Reshaping a nanobody against a mycobacterial DUF2267 protein

The starting design is a nanobody that sits on two helices of its target and an adjoining loop. The target is a DUF2267 domain-containing protein from the Mycobacterium simiae complex, possibly just one domain of it.

Target: MRYEEFISSVAERSGLFEGDAVAVTRATLTTLAERISGGEARDLAAQLPSPLQDALLPTDEEAEAFSFDEFVNRVAERSGRDTEAAEAAVNAVMATIRDAVTEGEFDNLLSQLPTEFQRLGAQ

Starting nanobody: QVQLQESGGGLVQPGGSLRLSCAASGSISDNDWMGWYRQAPGKQREPVAISNLLGKTKYAEPVKGRFTISRDNAQNKVYLQMNSLKPEDTAVYYCWLLNFEYDLQSWGQGTQVTVSS

Folding the sequences together gives this model.
């Protein structure tokens, strides 16, 4: 999936303007890099458009074990949005990742995330 | 790199009209977005209207039906026609560009629009 296609998909799924879709995409990827192992972050980044890969640079090899609610709170803070809007944006970004990567890569990603994310694997 | 220069701001009475212009220097692709953001005193910068060369447009709800974005692709310009202006439209209006090739957003210096009560 090309970068402009990725951002347009996030914008369409979330109802955001393209500039805001870039911001929530980067906020979500930065938060993912903290929540998943460094190895999984690198594997995920390898299947994403090049301009987004630096958002997945891990600060630590070990994942932080925080909840879905904390994930959404971090995205809300990083994107300057309330938690309801941030959750909608997270769902839009995760659905776009599902379309951009292999089924096997998406399953690996979900295996490291809170169970609330598992509904994205059924869609 | 793309540089953006706005013009056409000013003072206008409620119900009046203004047309903003933005000239872009440099290379722009068909998938790049250009448009307008605004920032009122003490508030965050917010989107107003955006367009690409493929004819897609988006408008913020407060301006739908009153504002029209258009482009002159030969001159690399974007325009914002602002009709039925209200005091709440008072802000600095910034030309904005999203360049997908370089993953860059560019901003103009801003032009003041003041709608007097």
């Amino acid at each position: 999936m090309r970068y402009e296609e990725f951002i347009s998909s996030v914008a369409e799924r979330s109802g955001l303007f393209e500039g805001d879709a870039v911001a929530v995409t980067r906020a979500t990827l930065t938060t993912l890099a903290e929540r998943i192992s460094g190895g999984e972050a690198r594997d995920l980044a390898a299947q994403l458009p090049s301009p987004l890969q630096d958002a997945l640079l891990p600060t630590d090899e070990e994942a932080e074990a925080f909840s879905f609610d904390e994930f959404v709170n971090r995205v809300a803070e990083r994107s300057g949005r309330d938690t309801e809007a941030a959750e909608a944006a997270v769902n839009a970004v995760m659905a776009t990742i599902r379309d951009a990567v292999t089924e096997g890569e998406f399953d690996n990603l979900l295996s490291q995330l809170p169970t609330e994310f598992q509904r994205l694997g059924a869609q | 790199q793309v540089q953006l220069q706005e013009s056409g701001g000013g003072l206008v009475q409620p119900g009046g009209s203004l047309r903003l212009s933005c000239a872009a220097s440099g290379s722009i692709s068909d998938n790049d977005w250009m448009g307008w953001y605004r920032q009122a005193p003490g508030k965050q910068r917010e989107p107003v209207a955006i367009s690409n060369l493929l004819g897609k447009t988006k408008y913020a709800e407060p301006v739908k039906g009153r504002f029209t974005i258009s482009r002159d692709n030969a001159q690399n310009k974007v325009y914002l026609q602002m009709n039925s202006l209200k005091p709440e439209d008072t802000a600095v209006y910034y030309c904005w560009l999203l360049n997908f090739e370089y993953d860059l957003q560019s901003w103009g210096q801003g032009t003041q629009v003041t709608v007097s009560s």

Numbering runs sequentially along each chain, without an antibody scheme. Every structure and outcome here is computed rather than measured.

The nanobody's CDR3 covers the helices: Phe100 rests on the target's Tyr3, Glu4 and Ile7, Leu98 on Glu18 and Val22, and Trp96 on Gly19. Its Asp103 hydrogen-bonds to the target's Tyr3 and forms a salt bridge with Arg26. Framework Pro47 joins Ile50 and Lys58 of CDR2 around the target's loop residue Phe17. Lys58 also pairs with the target's Glu18, which Trp33 of CDR1 touches.

Each step makes swaps in the running best, initially this design. Swaps are always in the nanobody, and the residues they contact are the target's.

We begin with I50M, Y59D and F100L. Ile50 lies against the target's Phe17, Tyr59 grazes it, and Phe100 covers Tyr3, Glu4 and Ile7. Does this variant hold the target more tightly? Seemingly not; its predicted grip loosens greatly. No reliable pose emerges, so there are no new contacts to read. Disturbing two hydrophobic patches at once may be too much.

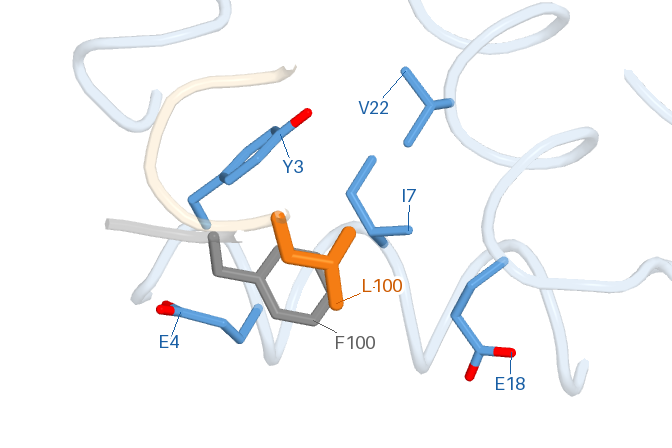
F100L near Tyr3, Glu4 and Ile7, with the old side chain gray, the new one orange and target residues blue. These views use one predicted model apiece and draw its polar contacts as dashes; only those that persist from model to model count as bonds in the text.

Next come W96K, F100Y and D103Y. Trp96 covers the target's Gly19, Phe100 lies on the first helix, and Asp103 bonds to Tyr3 and Arg26. Is this a stronger binder than the running best? No, it is predicted to be far weaker, with no convincing placement. Lysine is a plausible culprit, putting a charge where a flat ring lay against glycine, but no swap is tested alone.

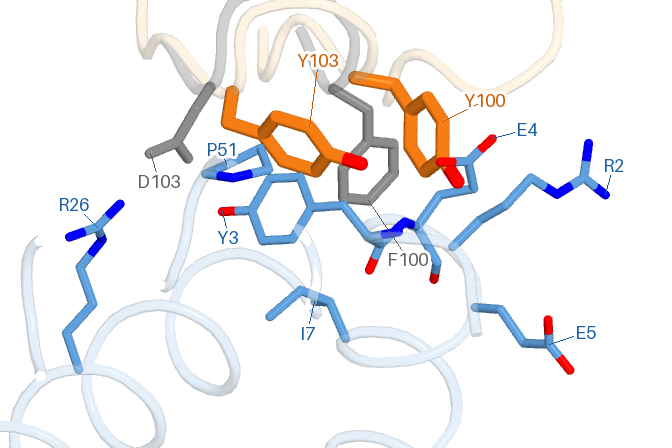
D103Y and F100Y, laid onto the earlier pose, near the target's Tyr3, Glu4, Ile7 and Arg26.

Now take K58M, F100W and D103E. Lys58 and Asp103 form salt bridges to the target's Glu18 and Arg26, while Phe100 sits on Tyr3, Glu4 and Ile7. What change in binding is predicted? None, roughly. Met58 keeps Phe17, Trp100 adds Glu18 to the old contacts, and Glu103 rests on Tyr3 and Pro51. Both bridges and the Tyr3 hydrogen bond disappear, so either they contribute little or extra packing compensates. The starting design stays.

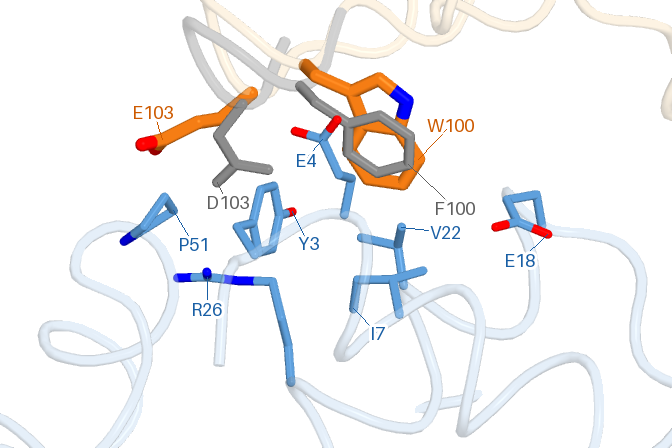
F100W and D103E near the target's Tyr3, Glu18, Arg26 and Pro51.

Consider F100Y with L104E. Phe100 touches the target's Tyr3, Glu4 and Ile7, whereas Leu104 has no lasting contact. True or false: these swaps would favor binding? True, by prediction, and both carry forward. Tyr100 keeps the same partners, as suits a nearly identical ring, and Glu104 stays clear of the target. The contacts do not explain the gain.

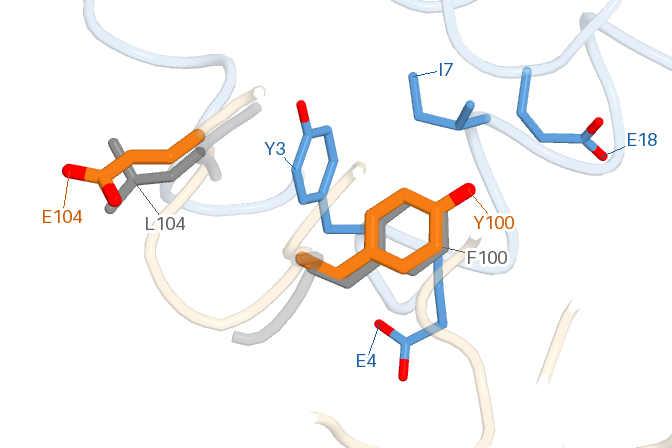
F100Y and L104E, shown with the target's Tyr3, Glu4, Ile7 and Glu18.

The following step combines K56R, Y100F and D103A. In the running best, Lys56 pairs with the target's Glu12, Tyr100 covers the first helix, and Asp103 bonds to Tyr3 and Arg26 while touching Pro51. How does the variant bind by comparison? More weakly, in the model. Arg56 only brushes Ser8 and Glu18, and Ala103 only brushes Val22 and Arg26. Phe100 adds Val22 and a backbone hydrogen bond to Tyr3, and the nanobody's Asn31 bonds to Glu4. The nanobody seems to shift, and position 103 losing its seat on Tyr3 and Pro51 may outweigh the additions.

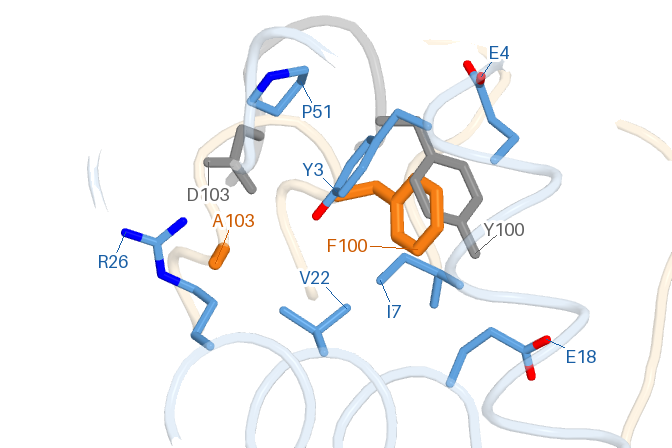
Y100F and D103A near the target's Tyr3, Val22, Arg26 and Pro51.

Try N31S with K58W. Asn31 touches the target's Glu4, and Lys58 lies along Phe17 while pairing with Glu18. Is the hold any tighter? Apparently not; the predicted grip is much looser and the pose uncertain. Methionine was tolerated at 58 without the charge, so tryptophan's rigid bulk is a likelier problem, though Ser31 may contribute.

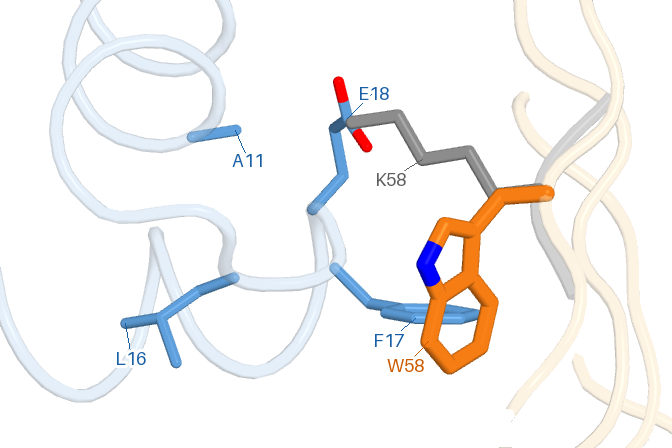
K58W, laid onto the earlier pose, near the target's Leu16, Phe17 and Glu18.

Next are W33M, L98Y and Y100N. Trp33 and Leu98 both meet the target's Glu18, Leu98 also reaches Val22, and Tyr100 covers Tyr3, Glu4 and Ile7. Is this binder stronger than the running best? No, far weaker by prediction, and it finds no dependable position. Two rings are lost and another enters a space leucine filled, which probably spoils the central fit.

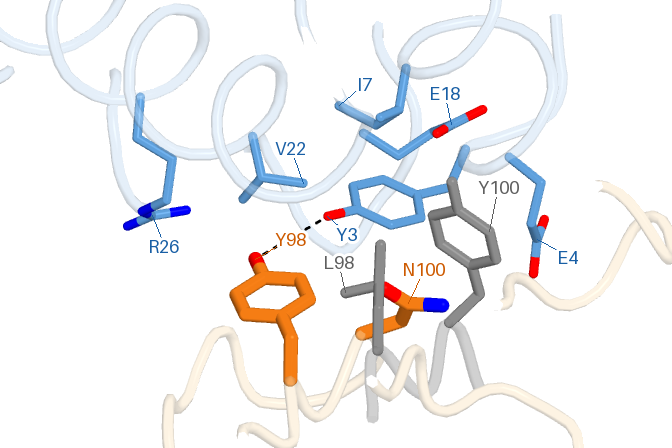
Y100N and L98Y near the target's Tyr3, Ile7, Glu18 and Val22.

Now combine K56R, N99S and Y100F. Lys56 pairs with the target's Glu12, Asn99 has no regular partner, and Tyr100 rests on the first helix. What verdict describes the predicted effect? Improvement, and all three carry forward. Arg56 merely grazes Glu12, Ser99 makes no lasting contact, and Phe100 keeps the same neighbors, so contacts offer no explanation. K56R and Y100F also appeared in a losing step with D103A, which shows how much the accompanying swaps matter.

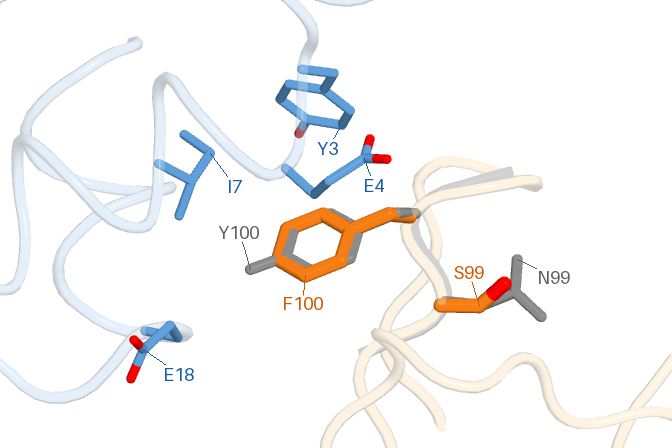
Y100F and N99S, shown with the target's Tyr3, Glu4, Ile7 and Glu18.

Take I50Y and K58R. Both old residues flank the target's Phe17, and Lys58 also pairs with Glu18. True or false: this pair would favor binding? False; it is predicted to disfavor binding heavily. Yet Tyr50 keeps Phe17 and hydrogen-bonds to Glu18's side chain and backbone, while Arg58 keeps the old contacts and bonds to the backbone of Leu16. These gains leave the loss unexplained, though crowding or the cost of burying polar groups is possible.

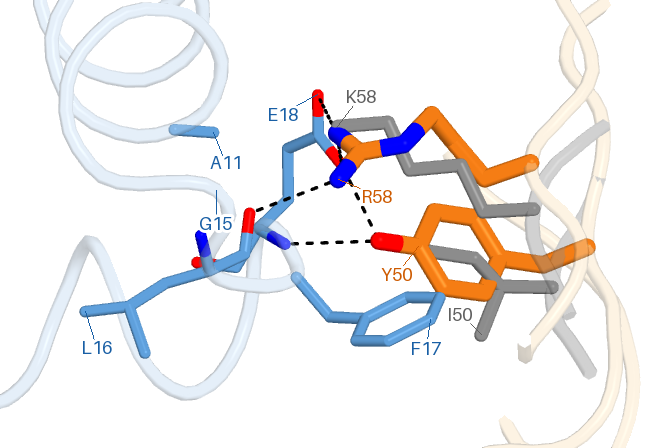
K58R and I50Y near the target's Leu16, Phe17 and Glu18.

Here the swaps are I50L, R56N and F100I. Ile50 meets the target's Phe17, Arg56 skims Glu12, and Phe100 lies on Tyr3, Glu4 and Ile7. How does binding compare with the running best? It is modelled as much weaker, without a trustworthy pose. Leucine and isoleucine preserve hydrophobicity, so shape may matter: a branched chain lacks phenylalanine's flat face.

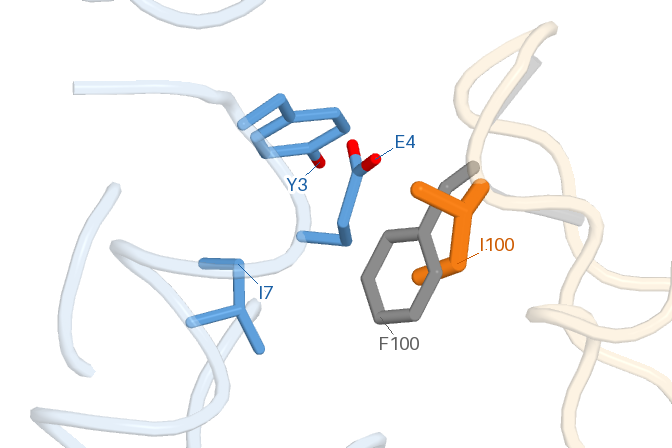
F100I, laid onto the earlier pose, near the target's Tyr3, Glu4 and Ile7.

Turn to W96L, D103T and Q105F. Trp96 covers the target's Gly19, Asp103 engages Tyr3, Arg26 and Pro51, and Gln105 skims Gly19 and Val22. Does the grip tighten? Seemingly not; it is predicted to slacken sharply. Leu96 loses contact and Thr103 only grazes Pro51. Phe105 takes over Gly19, and the nanobody's Tyr37 gains packing and a hydrogen bond with Asp20. These apparently cannot replace the tryptophan and the Tyr3 contact at 103.

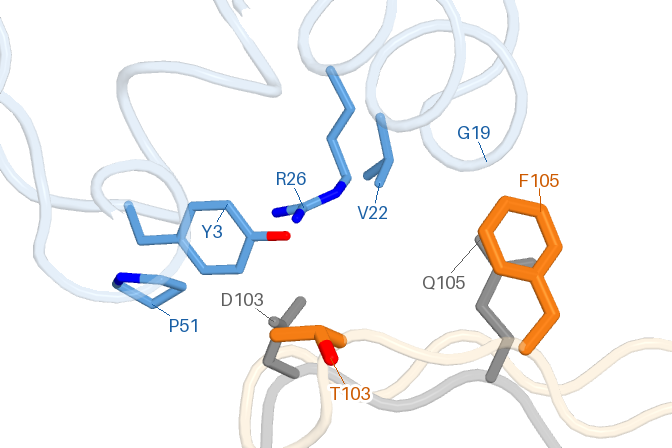
D103T and Q105F near the target's Tyr3, Gly19, Val22 and Pro51.

Another step brings I50L, Y59H and W96K. Ile50 presses on the target's Phe17, Tyr59 brushes it, and Trp96 covers Gly19. Is the result a stronger binder? No, the prediction is far weaker, with no settled pose. Glycine leaves the helix backbone exposed, a surface that a broad ring probably covers better than lysine, although the other swaps may share the blame.

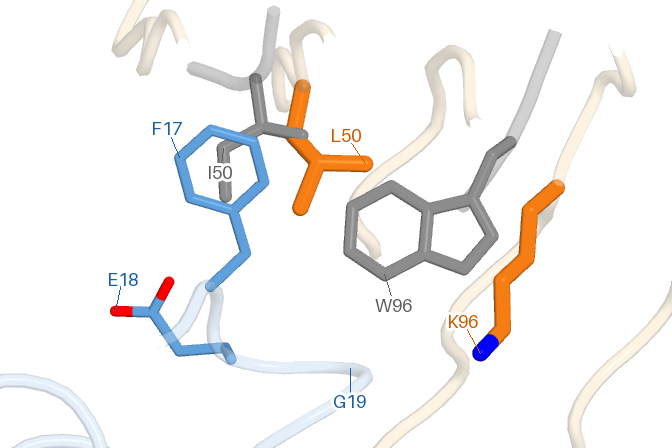
I50L and W96K near the target's Phe17, Glu18 and Gly19.

Consider S29G, N31T and D103A. Ser29 has no regular partner, Asn31 touches the target's Glu4, and Asp103 rests on Tyr3 and Pro51 with bonds to Tyr3 and Arg26. What is the predicted consequence? Improvement, so all three are kept. Gly29 stays clear and Thr31 retains Glu4. Ala103 gives up both polar bonds but, unlike in its earlier appearance, stays seated on Tyr3 and Pro51. That packing may matter more than the bridge, though the gain cannot be assigned to one swap.

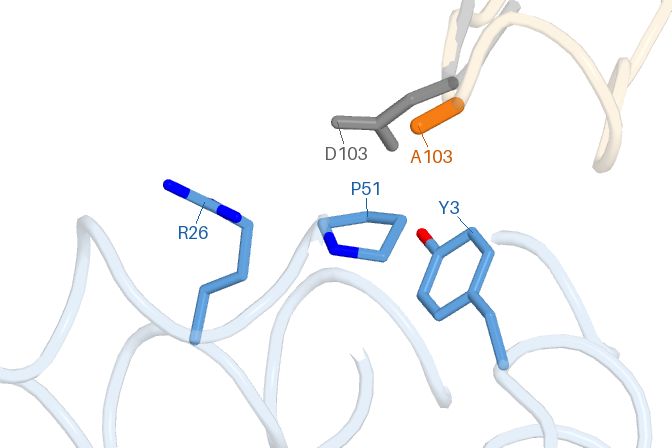
D103A near the target's Tyr3, Arg26 and Pro51.

Next come L98F, F100P and A103V. Leu98 meets the target's Glu18 and Val22, Phe100 covers the first helix, and Ala103 touches Tyr3 and Pro51. True or false: these would favor binding? False; a large loss is predicted, and the placement is unreliable. Proline removes the aromatic face and constrains the backbone, while the other swaps add bulk, so CDR3 may no longer fit.

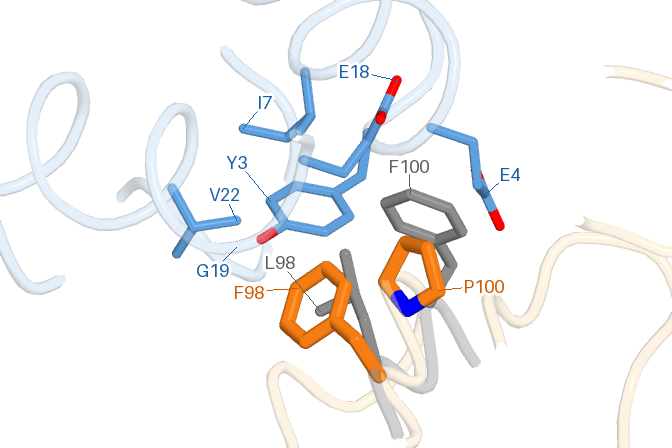
F100P and L98F near the target's Tyr3, Ile7, Glu18 and Val22.

Now try T31R, I50R and Q105I. Thr31 touches the target's Glu4, Ile50 meets Phe17, and Gln105 grazes Gly19 and Val22. How does this variant compare? It is expected to bind far more weakly, with no credible pose. Arginine might seem suited to an acidic target, but at 50 it probably disrupts a compact hydrophobic contact.

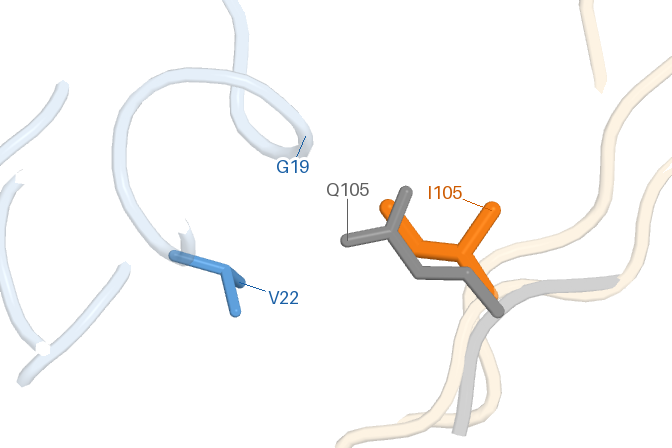
Q105I, laid onto the earlier pose, near the target's Gly19 and Val22.

Take K58H with F100D. Lys58 engages the target's Phe17 and Glu18, and Phe100 covers Tyr3, Glu4 and Ile7. Does this variant hold on more tightly? Seemingly not; the predicted hold is far looser and the position unresolved. Aspartate brings negative charge toward Glu4 and leaves Ile7 uncovered, a likely penalty alongside any from shortening residue 58.

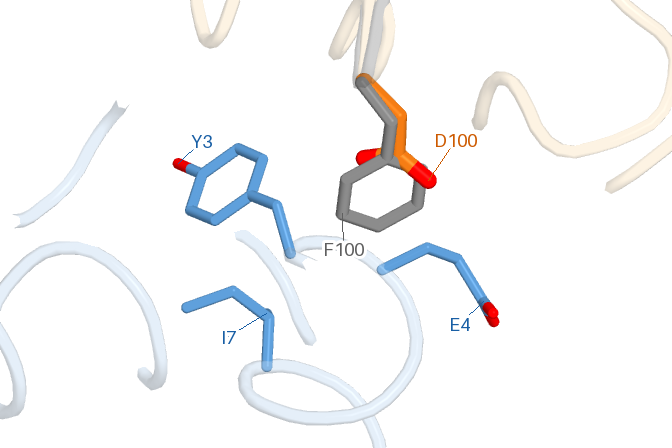
F100D, laid onto the earlier pose, near the target's Tyr3, Glu4 and Ile7.

Then come I50T, Y59K and F100W. Ile50 lies against the target's Phe17, Tyr59 skims it, and Phe100 spans Tyr3, Glu4 and Ile7. Is this stronger than the running best? No, it is computed to be far weaker. Thr50 keeps Phe17 and hydrogen-bonds to Glu18, and Lys59 still skims Phe17, but Trp100 touches only Tyr3. Tryptophan covered the whole patch in the earlier neutral step, so its fit seems to depend on its surroundings.

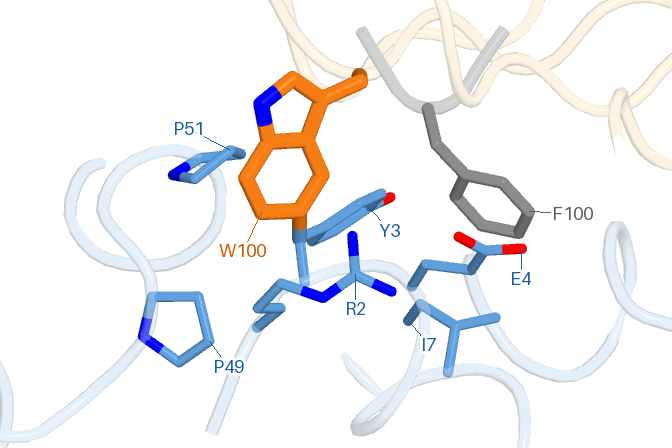
F100W near the target's Tyr3, Glu4 and Ile7.

The overall best carries S29G, N31T, K56R, N99S, D103A and L104E, with Phe100 restored. It is predicted to bind far better than the start, with moderate confidence in its interface.

Final nanobody: QVQLQESGGGLVQPGGSLRLSCAASGSIGDTDWMGWYRQAPGKQREPVAISNLLGRTKYAEPVKGRFTISRDNAQNKVYLQMNSLKPEDTAVYYCWLLSFEYAEQSWGQGTQVTVSS

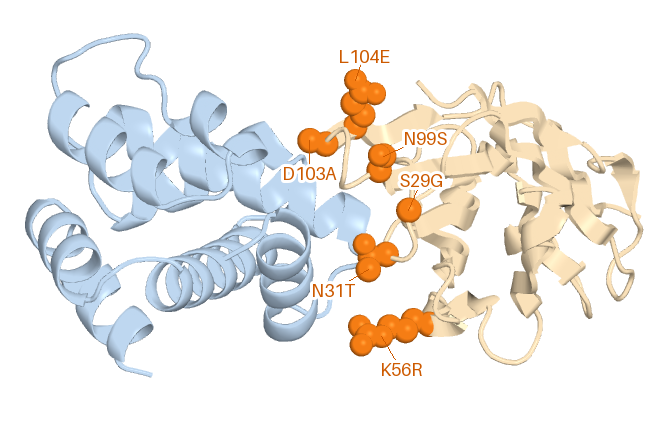
The final complex, with the target pale blue, the nanobody pale orange and side chains that differ from the start as orange spheres.

For this target, the predictions favor phenylalanine or tyrosine at nanobody position 100, lying across the target's Tyr3, Glu4 and Ile7. They favor keeping Trp96 over Gly19, Leu98 against Glu18 and Val22, and Trp33 beside Glu18. Around the target's Phe17, they favor Pro47, compact hydrophobic Ile50 and slender Lys58. At 103, alanine can suffice if it stays against Tyr3 and Pro51, and the Arg26 salt bridge appears dispensable.

The predictions discourage non-aromatic residues at 100, rings at 58 or 98, and replacing Ile50 or Trp96, although these swaps always came with others. Extra hydrogen bonds do not guarantee a gain. The predicted improvements come with changes at the edges of the interface that leave its central packing intact.